The target was a G domain-containing protein from Cyanobacteriota.

Target sequence: MENKEPNLTEEQLKLIQDVLKKRINERQFRVSIVGQTGVGKSSLLNALFGTQLKTDPVKPCTKEIEEIPIETKQKNTLFFYDLPGIGESDEADEQYLQKYREHLQSSDVILWAIHADNRSVVFDLQSMKKIMEGYTLEQKAVLMSKLTFVLTKADVLHPPSWIAAKIGNIVKFLPSPETNSTLEQKAHYYQETFIEPYGSLIVSKTYNDCNFSIVEDGFQCDEELKLIYYKGYMNAEKFQSYQQKYPQYQKVFERLYDNYQVIPCSAVFRYNLNKLMLVILNKLGHEATIQFQKIVAGDALDQIPFDQTENLCNLLVYEPKTQKTLFEFRRWLATQKTWFS

Starting minibinder sequence: DLEVDIKQHVDVDEDDGDFLRKVKLIVKLKNKDGKVDKYIFDMSKRDSDPSFSGSVSYSGDGESSSASYSSSDSGSRIAKFFSWLYKLYFSN

Computed backbone of the complex, before any changes:
Amino acid sequence: MENKEPNLTEEQLKLIQDVLKKRINERQFRVSIVGQTGVGKSSLLNALFGTQLKTDPVKPCTKEIEEIPIETKQKNTLFFYDLPGIGESDEADEQYLQKYREHLQSSDVILWAIHADNRSVVFDLQSMKKIMEGYTLEQKAVLMSKLTFVLTKADVLHPPSWIAAKIGNIVKFLPSPETNSTLEQKAHYYQETFIEPYGSLIVSKTYNDCNFSIVEDGFQCDEELKLIYYKGYMNAEKFQSYQQKYPQYQKVFERLYDNYQVIPCSAVFRYNLNKLMLVILNKLGHEATIQFQKIVAGDALDQIPFDQTENLCNLLVYEPKTQKTLFEFRRWLATQKTWFS
Amino acid sequence: DLEVDIKQHVDVDEDDGDFLRKVKLIVKLKNKDGKVDKYIFDMSKRDSDPSFSGSVSYSGDGESSSASYSSSDSGSRIAKFFSWLYKLYFSN
């Protein structure tokens, strides 16, 4: 079998280009953020995407879906749906709830934000159950494929405190071991409460970069796309078991496990924002991926924006040979109003 | 008329702050007679590397072929297509 250039005409390549351009130009990237008033929804979106949303405190639930268009560097409009939590009022009518369900089905990314210091999950749990009651099994699976739970404002968890780690000109805020343990326990509890009940609807996926060949229950490989599928929710026990049994596939199991973790984050400390973005990226549908790649916060997202606060948590695409920055998300942000102060 | 079906997948992995970005396109071109030609485009870019790599493979009518490219390749129309893909996925 001879390696030779496939016969693709200029006309065929142009047709492929036109289809890809049309998909990019016709589809707007839609982010839905769900959560009670005061959990820091606007601050999280601003930290992830460089938006200029107001971070004003509590508003009464209005039962209206807020559509906030955000202009990107390429003059595309990015829509953010700041959906109020369903359980913030004493009553939600069925018409509002059906609109809510429709918006979530049409979203490319769904973030469900819960305050890290939250004392009760009853409100969020009731809201999720009400949403799920109106879905078919297929619609429930679609929701779970797009949904990421986030524990917001992790920075407000009290002693033991957080550590500022300076590495060269970069500052990261990291939780102390004790704070980290508290965050992991909360994340685990919320995974059991919100994700595990729908575990039979979940199909986790990741790419196959390592000739993955496990034939045990739940794994399937797509050789054409070089994807690995795992039926169900990979819990901590299965993750540890697979890591011990097949250490050569450690990165695969880490990605599968991470895709359905509840992720503690802090917009203020830019904690775990890079991990959140990687998890989101691994969940995106194929048209949304193109739009997302153009606006995505990058590998510096989990670093503090100045120094204290200003130089970090940035997407950089650079040419390592010359050390020249080819793209900088923070420079793109500088064309937008800043609201951090 | 030629029908175009494109499936894509974009992967990002991170290793010590160095991102590896991969794009896979599965393109099926179907003519009026129902004949389907399948092309698979793979592109990968490690952020620490100023270049990218790409490959295309074809299957159809019992035939197959493939070729590999890097960002330094120029002159073929498929090499130019990979340069365009790079701009599409990784440039503003």
């Amino acid at each position: 079998m001879e390696n030779k250039e496939p016969n693709l005409t200029e006309e065929q390549l142009k047709l492929i280009q036109d289809v890809l351009k049309k998909r990019i130009n016709e589809r707007q990237f839609r982010v839905s953020i769900v959560g009670q008033t005061g959990v820091g929804k606007s601050s999280l979106l601003n930290a992830l995407f460089g938006t200029q949303l107001k971070t004003d405190p509590v508003k009464p639930c209005t039962k209206e879906i807020e559509e906030i268009p955000i202009e990107t560097k390429q003059k595309n409009t990015l829509f953010f749906y700041d959906l109020p939590g369903i359980g913030e009022s004493d009553e939600a009518d069925e018409q509002y709830l059906q609109k809510y369900r429709e918006h979530l089905q049409s979203s490319d990314v769904i973030l469900w934000a819960i305050h890290a210091d939250n004392r009760s999950v009853v409100f969020d749990l009731q809201s999720m159950k009400k949403i799920m009651e109106g879905y078919t099994l297929e619609q429930k699976a679609v929701l779970m494929s797009k949904l990421t739970f986030v524990l917001t404002k992790a920075d407000v968890l009290h002693p033991p405190s957080w550590i500022a780690a300076k590495i060269g000109n970069i500052v990261k805020f990291l939780p102390s071991p004790e704070t980290n343990s508290t965050l992991e326990q909360k994340a685990h509890y919320y995974q059991e409460t919100f994700i595990e009940p729908y575990g039979s609807l979940i199909v986790s996926k990741t790419y196959n970069d390592c000739n993955f060949s496990i034939v045990e229950d739940g794994f399937q490989c797509d050789e054409e796309l070089k994807l690995i599928y795992y039926k169900g929710y990979m819990n901590a026990e299965k993750f540890q078991s697979y890591q011990q049994k097949y250490p050569q596939y450690q990165k695969v199991f880490e990605r599968l496990y991470d895709n359905y973790q509840v992720i503690p984050c802090s917009a203020v400390f830019r904690y775990n924002l890079n991990k959140l973005m990687l998890v989101i990226l691994n969940k995106l549908g194929h048209e949304a991926t193109i739009q997302f790649q153009k606006i995505v916060a990058g590998d510096a997202l989990d670093q503090i924006p100045f120094d204290q606060t200003e130089n970090l948590c940035n997407l950089l695409v650079y040419e390592p040979k010359t050390q020249k920055t080819l793209f900088e998300f923070r420079r793109w942000l500088a064309t937008q109003k800043t609201w951090f102060s | 008329d030629l029908e175009v079906d494109i499936k894509q997948h974009v992967d990002v992995d991170e290793d010590d702050g160095d991102f590896l970005r991969k794009v896979k396109l599965i393109v099926k071109l179907k003519n009026k007679d129902g004949k389907v030609d399948k092309y698979i485009f793979d592109m990968s870019k490690r952020d620490s590397d100023p270049s990218f790599s790409g490959s295309v493979s074809y299957s159809g009518d019992g035939e197959s072929s493939s070729a590999s490219y890097s960002s330094s390749d120029s002159g073929s129309r498929i090499a130019k297509f990979f340069s365009w893909l790079y701009k599409l996925y990784f440039s503003n």

Every structure and binding outcome described here was computed, and none was measured in an experiment.

The first variant combined L29V, S48K and Y69L. In the starting binder, Leu29 lay against target Gln12, Ser48 sat in a loop with no lasting target contact, and Tyr69 hydrogen-bonded to target Glu5. The set was predicted to be harmless, and the starting design remained the template for further mutations. Val29 still reached Gln12, Lys48 found no partner, and Leu69 let go of Glu5, suggesting that this hydrogen bond was dispensable.

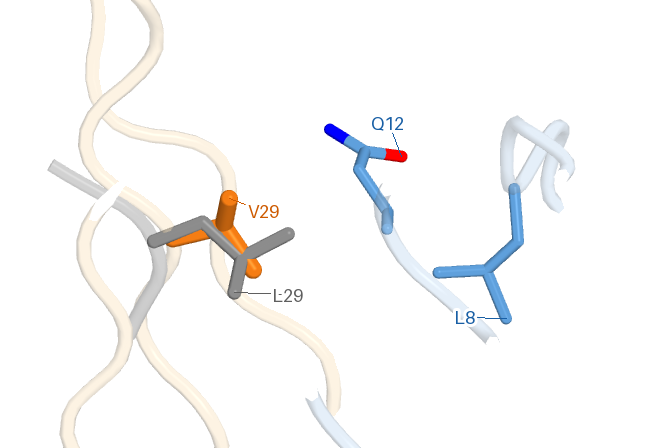
L29V beside target Leu8 and Gln12, with the old side chain in gray, the new one in orange and target residues in blue. These views use one predicted model apiece and draw its polar contacts as dashes; the text goes by what most predictions agree on, which may be fewer bonds.

K24V changed a lysine on the binder's second strand that rested against target Leu225 and Lys226. The modelled interaction became much stronger, and this variant became the template. Val24 kept the Leu225 contact, while binder Leu20, Ile40 and Asp42 gained contacts with target Tyr207, Glu224 and Lys226, respectively. Valine suits both a strand and a hydrophobic neighbour, and removing a positive charge probably made it easier for Lys226 to pair with Asp42.

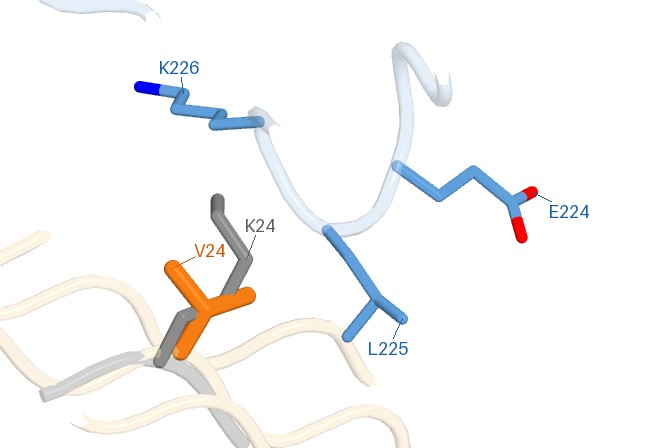
K24V with target Glu224, Leu225 and Lys226.

Q8W, V10Y and Y69R came together. On the binder's first strand, Gln8 made a backbone hydrogen bond with target His286 and Val10 touched target Thr289; on the fifth, Tyr69 bonded to target Glu5. The variant ranked far lower than the template. Trp8 now met target Leu20, Arg23 and Glu287, Tyr10 met His286, Glu287 and Ile290, and Arg69 formed a salt bridge with Glu5. However, binder Asp13 lost its hydrogen bond to target Tyr207. The two large rings may have displaced the first strand, though their effects were not separated from that of Y69R.

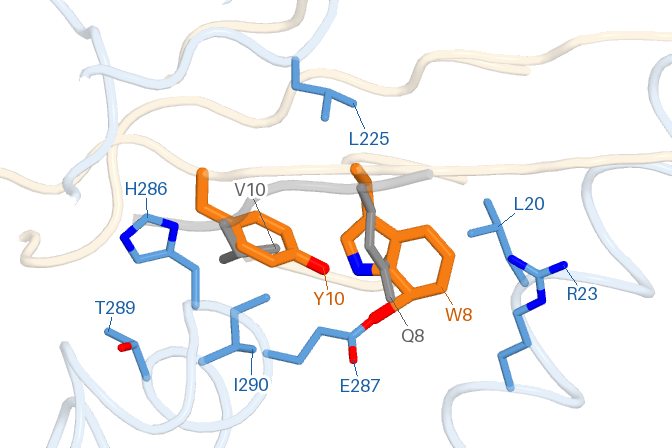
Q8W and V10Y among target Leu20, Arg23, His286, Glu287, Thr289 and Ile290.

V10F, on its own, replaced the same binder valine next to target Thr289. Its predicted effect was strongly negative. Phe10 reached target His286 and Ile290, but binder His9, Val12 and Asp13 lost their respective links to target His286, Gln293 and Tyr207, in Asp13's case the hydrogen bond. The same losses had accompanied Tyr10, so an aromatic ring here was probably too bulky for the strand to stay seated.

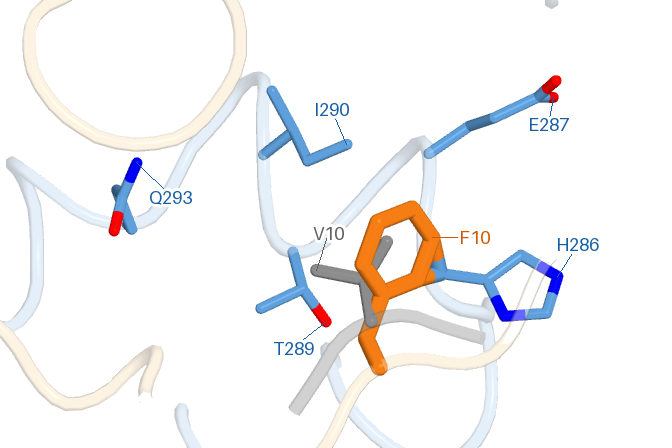
V10F near target His286, Thr289, Ile290 and Gln293.

In the binder's helix, Y89F removed the hydroxyl from a tyrosine that leaned on target Ile290. The mutation was predicted to be harmful. Phe89 only grazed target Ile24 and Ile290, and binder Gln8 lost its hold on target His286. Looser packing may have been responsible, although the hydroxyl had shown no hydrogen bond that would explain the change.

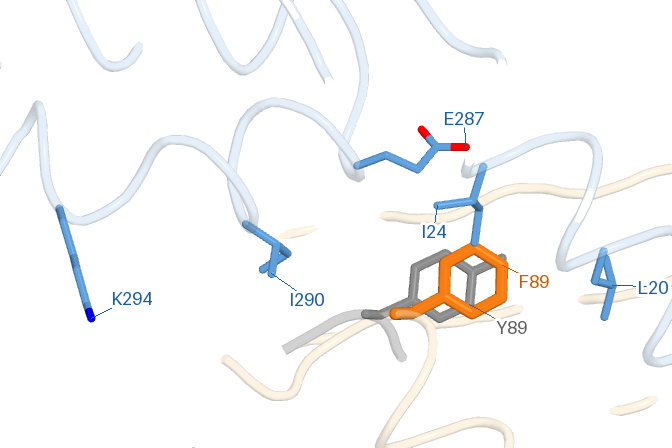
Y89F with target Leu20, Ile24, Glu287, Ile290 and Lys294.

S91L altered a loop serine near the binder's C-terminus, which had no consistent target partner in the template. The ranking hardly moved, and the mutation was not kept. Leu91 merely brushed target Lys294, presumably burying too little hydrophobic surface to matter.

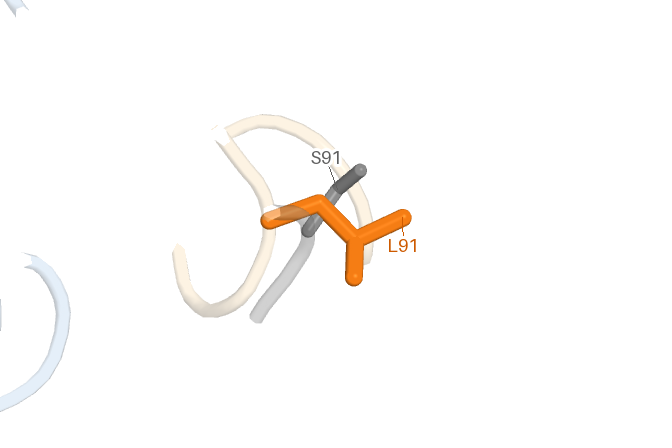
S91L, with no target residue near enough to be drawn.

D42K reversed the charge of an aspartate on the binder's third strand that formed a salt bridge with target Lys226. The modelled interaction grew much weaker. Lys42 placed a positive charge beside Lys226, and binder Gln8 and His9 parted from target His286. Turning an attraction into a repulsion was the likely cause, which fitted the earlier benefit of removing binder Lys24 from this area.

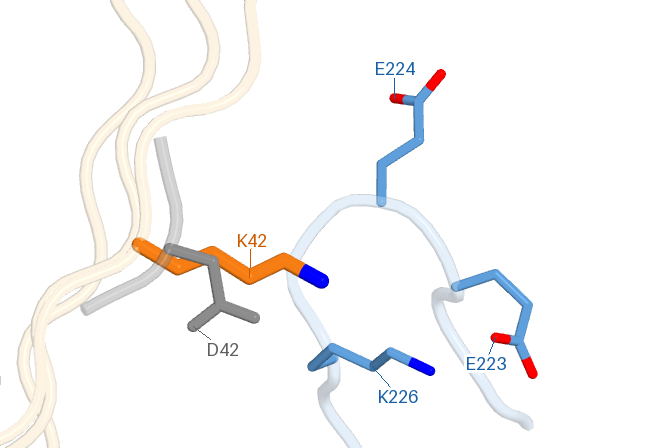
D42K facing target Glu223, Glu224 and Lys226.

The next variant carried Y39M, E63M and S66Y. Binder Tyr39 touched target Pro6 and Leu8 and hydrogen-bonded to the backbone of Asn7. Binder Glu63 had no stable contact, and Ser66 shared a backbone hydrogen bond with target Lys4. The predicted effect was neutral, so the template stayed. Met39 retained only Leu8, Met63 remained unengaged, and Tyr66 scarcely reached Lys4. New contacts from binder Tyr58 and Ala67 to target Leu8 and Pro6 may have offset the losses.

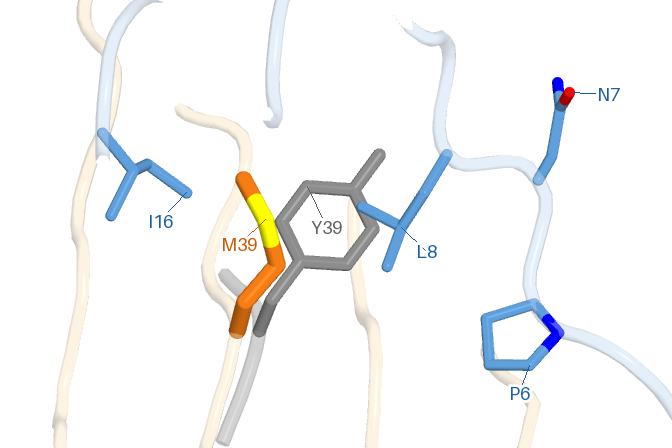
Y39M alongside target Pro6, Asn7, Leu8 and Ile16.

V12L, F19L and F81M exchanged three hydrophobic binder residues. Val12 had touched target Leu278 and Gln293, Phe19 had skimmed Gly298, and Phe81 had nestled against Leu13, Ile16 and Gln17. This variant ranked about level with the template and was set aside. Leu12 added contacts with target Leu281, Asn282 and Thr289, Leu19 met Val296, and Met81 shifted to Leu8. Gains at one patch may have balanced losses at another.

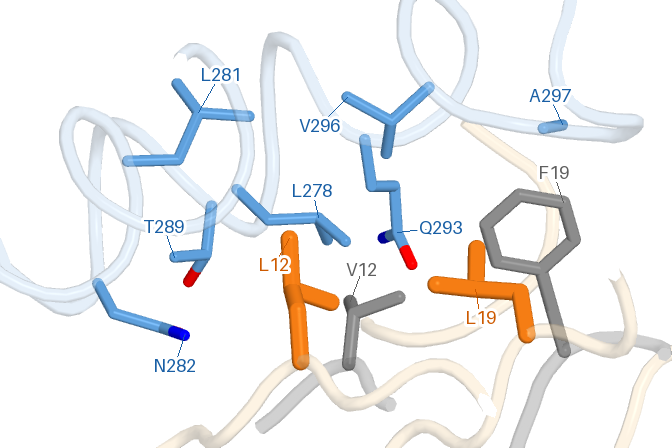
V12L and F19L near target Leu278, Leu281, Asn282, Thr289, Gln293 and Val296.

L25E put an acid on the binder's second strand, where leucine had made glancing contact with target Leu20. The modelled interaction weakened. Glu25 lay against that leucine, and the hydrogen bond from binder Asp13 to target Tyr207 disappeared. A carboxylate is costly to shield from water against a hydrophobic side chain, which probably outweighed a new salt bridge between binder Asp16 and target Lys172.

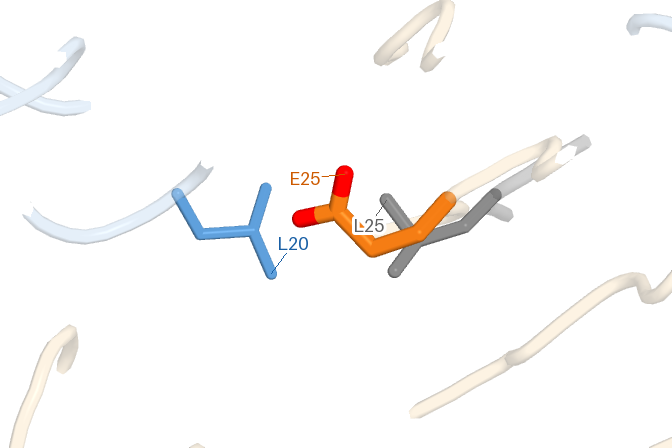
L25E next to target Leu20.

H9Y, L20H and L29F were tried as a set. Binder His9 contacted target Leu227 and His286, binder Leu20 contacted target Tyr207, and binder Leu29 contacted target Gln12. Together they were predicted to be harmful. Tyr9 traded His286 for Tyr207, His20 nearly lost Tyr207, and Phe29 additionally reached target Ile16. Binder Val4, Ile6 and Gln8 all gave up interactions, again suggesting a disturbed first strand, but no single mutation could be blamed.

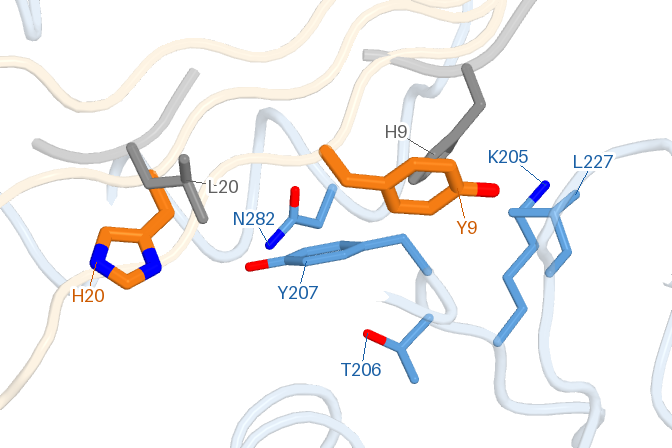
H9Y and L20H near target Tyr207 and Leu227, with the old binder overlaid on the new pose.

V27M lengthened a side chain on the binder's second strand that sat against target Ile16. The variant ranked lower. Met27 still touched Ile16, but binder Phe41 and Tyr58 lost contact with target Leu8 and Pro6, respectively. The longer side chain may have crowded a spot that compact valine already filled.

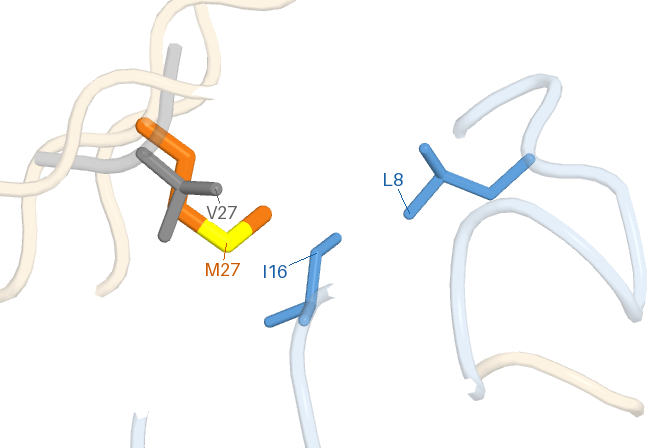
V27M with target Leu8 and Ile16.

I78L swapped one isomer for another in the binder's helix, where isoleucine touched target Glu5 and Leu8. The predicted effect was negative. Leu78 kept both partners and added target Pro6, so the local contacts did not explain the result. The altered branching may have shifted the pose, since binder His9 and Val12 separated from target His286 and Gln293.

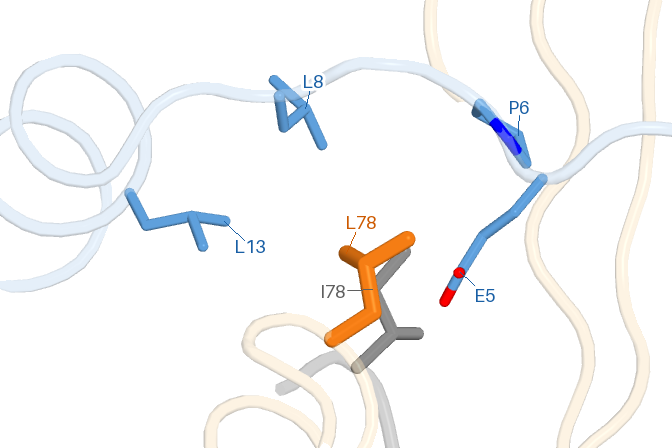
I78L among target Glu5, Pro6, Leu8 and Leu13.

Y39A, E63T and R77A shortened three binder side chains. Tyr39 engaged target Pro6, Asn7 and Leu8, while Glu63 had no regular partner. Arg77, in the helix, hydrogen-bonded to the backbone of target Leu8 and lay along Glu10 and Leu13. The modelled interaction became far weaker. Ala39 kept only Leu8, Ala77 kept only Glu10, and Thr63 stayed unengaged. Positions 39 and 63 had tolerated methionine, making the loss of Arg77 a plausible cause, although alanine at 39 could also have left a gap.

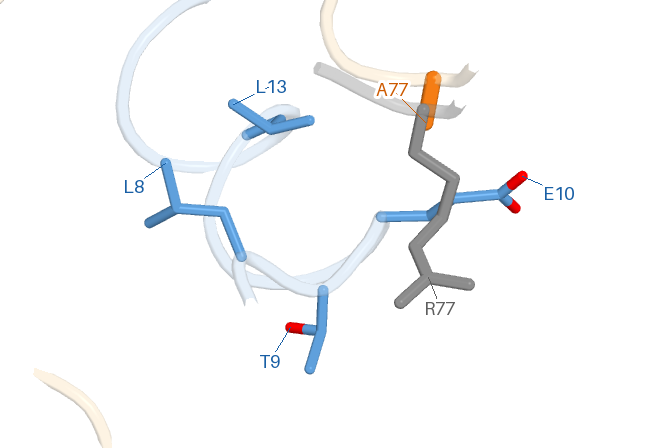
R77A beside target Leu8, Thr9, Glu10 and Leu13.

Another variant combined I26V, S76H and Y89F. Binder Ile26 rested on target Glu224 and Leu225, loop residue Ser76 only just reached target Glu5, and Tyr89 touched target Ile290. The combination was predicted to be helpful and became the template. Val26 and Phe89 kept those partners, His76 formed a hydrogen bond with Glu5, and binder Gln8 gained one with target Arg23. Because Y89F alone had ranked lower, the gain may have come from the His76 bond, the smaller Val26, or the way the three mutations acted together.

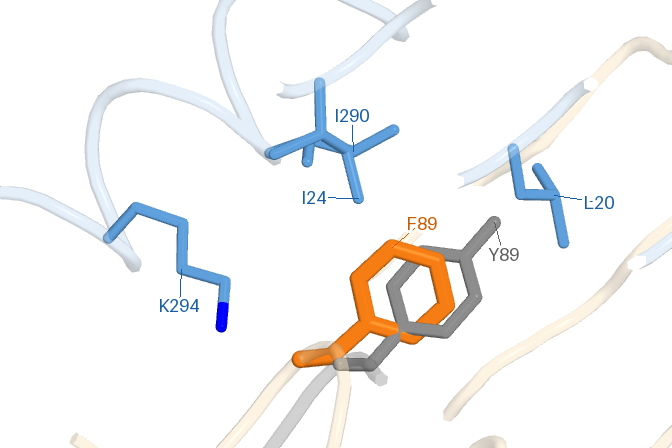
Y89F surrounded by target Leu20, Ile24, Ile290 and Lys294.

That variant was the best overall. It carried K24V, I26V, S76H and Y89F, ranked far higher than the starting design, and had a confidently predicted interface.

Final binder sequence: DLEVDIKQHVDVDEDDGDFLRKVVLVVKLKNKDGKVDKYIFDMSKRDSDPSFSGSVSYSGDGESSSASYSSSDSGHRIAKFFSWLYKLFFSN

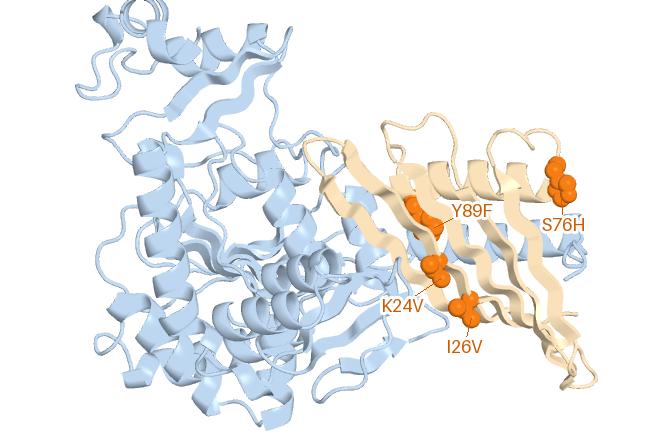
The whole final complex, with the target in pale blue, the binder in pale orange and side chains that differ from the start as orange spheres.

Against this target, the predictions favored a binder that covered three areas. At the target's N-terminal loop and helix, binder Ile6, Val27, Phe41, Ile78, Phe81, Trp84 and Leu88 supplied a hydrophobic surface. Shape mattered there, with valine preferred to methionine at 27 and isoleucine to leucine at 78. Binder His76 and Arg77 added polar bonds to target Glu5 and the Leu8 backbone and appeared worth keeping, though neither was tested alone.

At target residues 224 to 226, the predictions favored a small hydrophobic side chain at binder position 24 and an acid at 42, with valine also accommodated at 26. Lysine at either 24 or 42, close to target Lys226, was strongly disfavored.

Along target Tyr207 and the stretch from Leu278 to Gln293, the models favored an undisturbed first strand in the binder, with compact Val10, an aliphatic residue at 12, and Asp13 hydrogen-bonded to Tyr207. The changes to avoid were an aromatic ring at binder position 10 and, on the second strand, an acid at 25. Both made new contacts of their own, yet weakened the predicted interaction as a whole.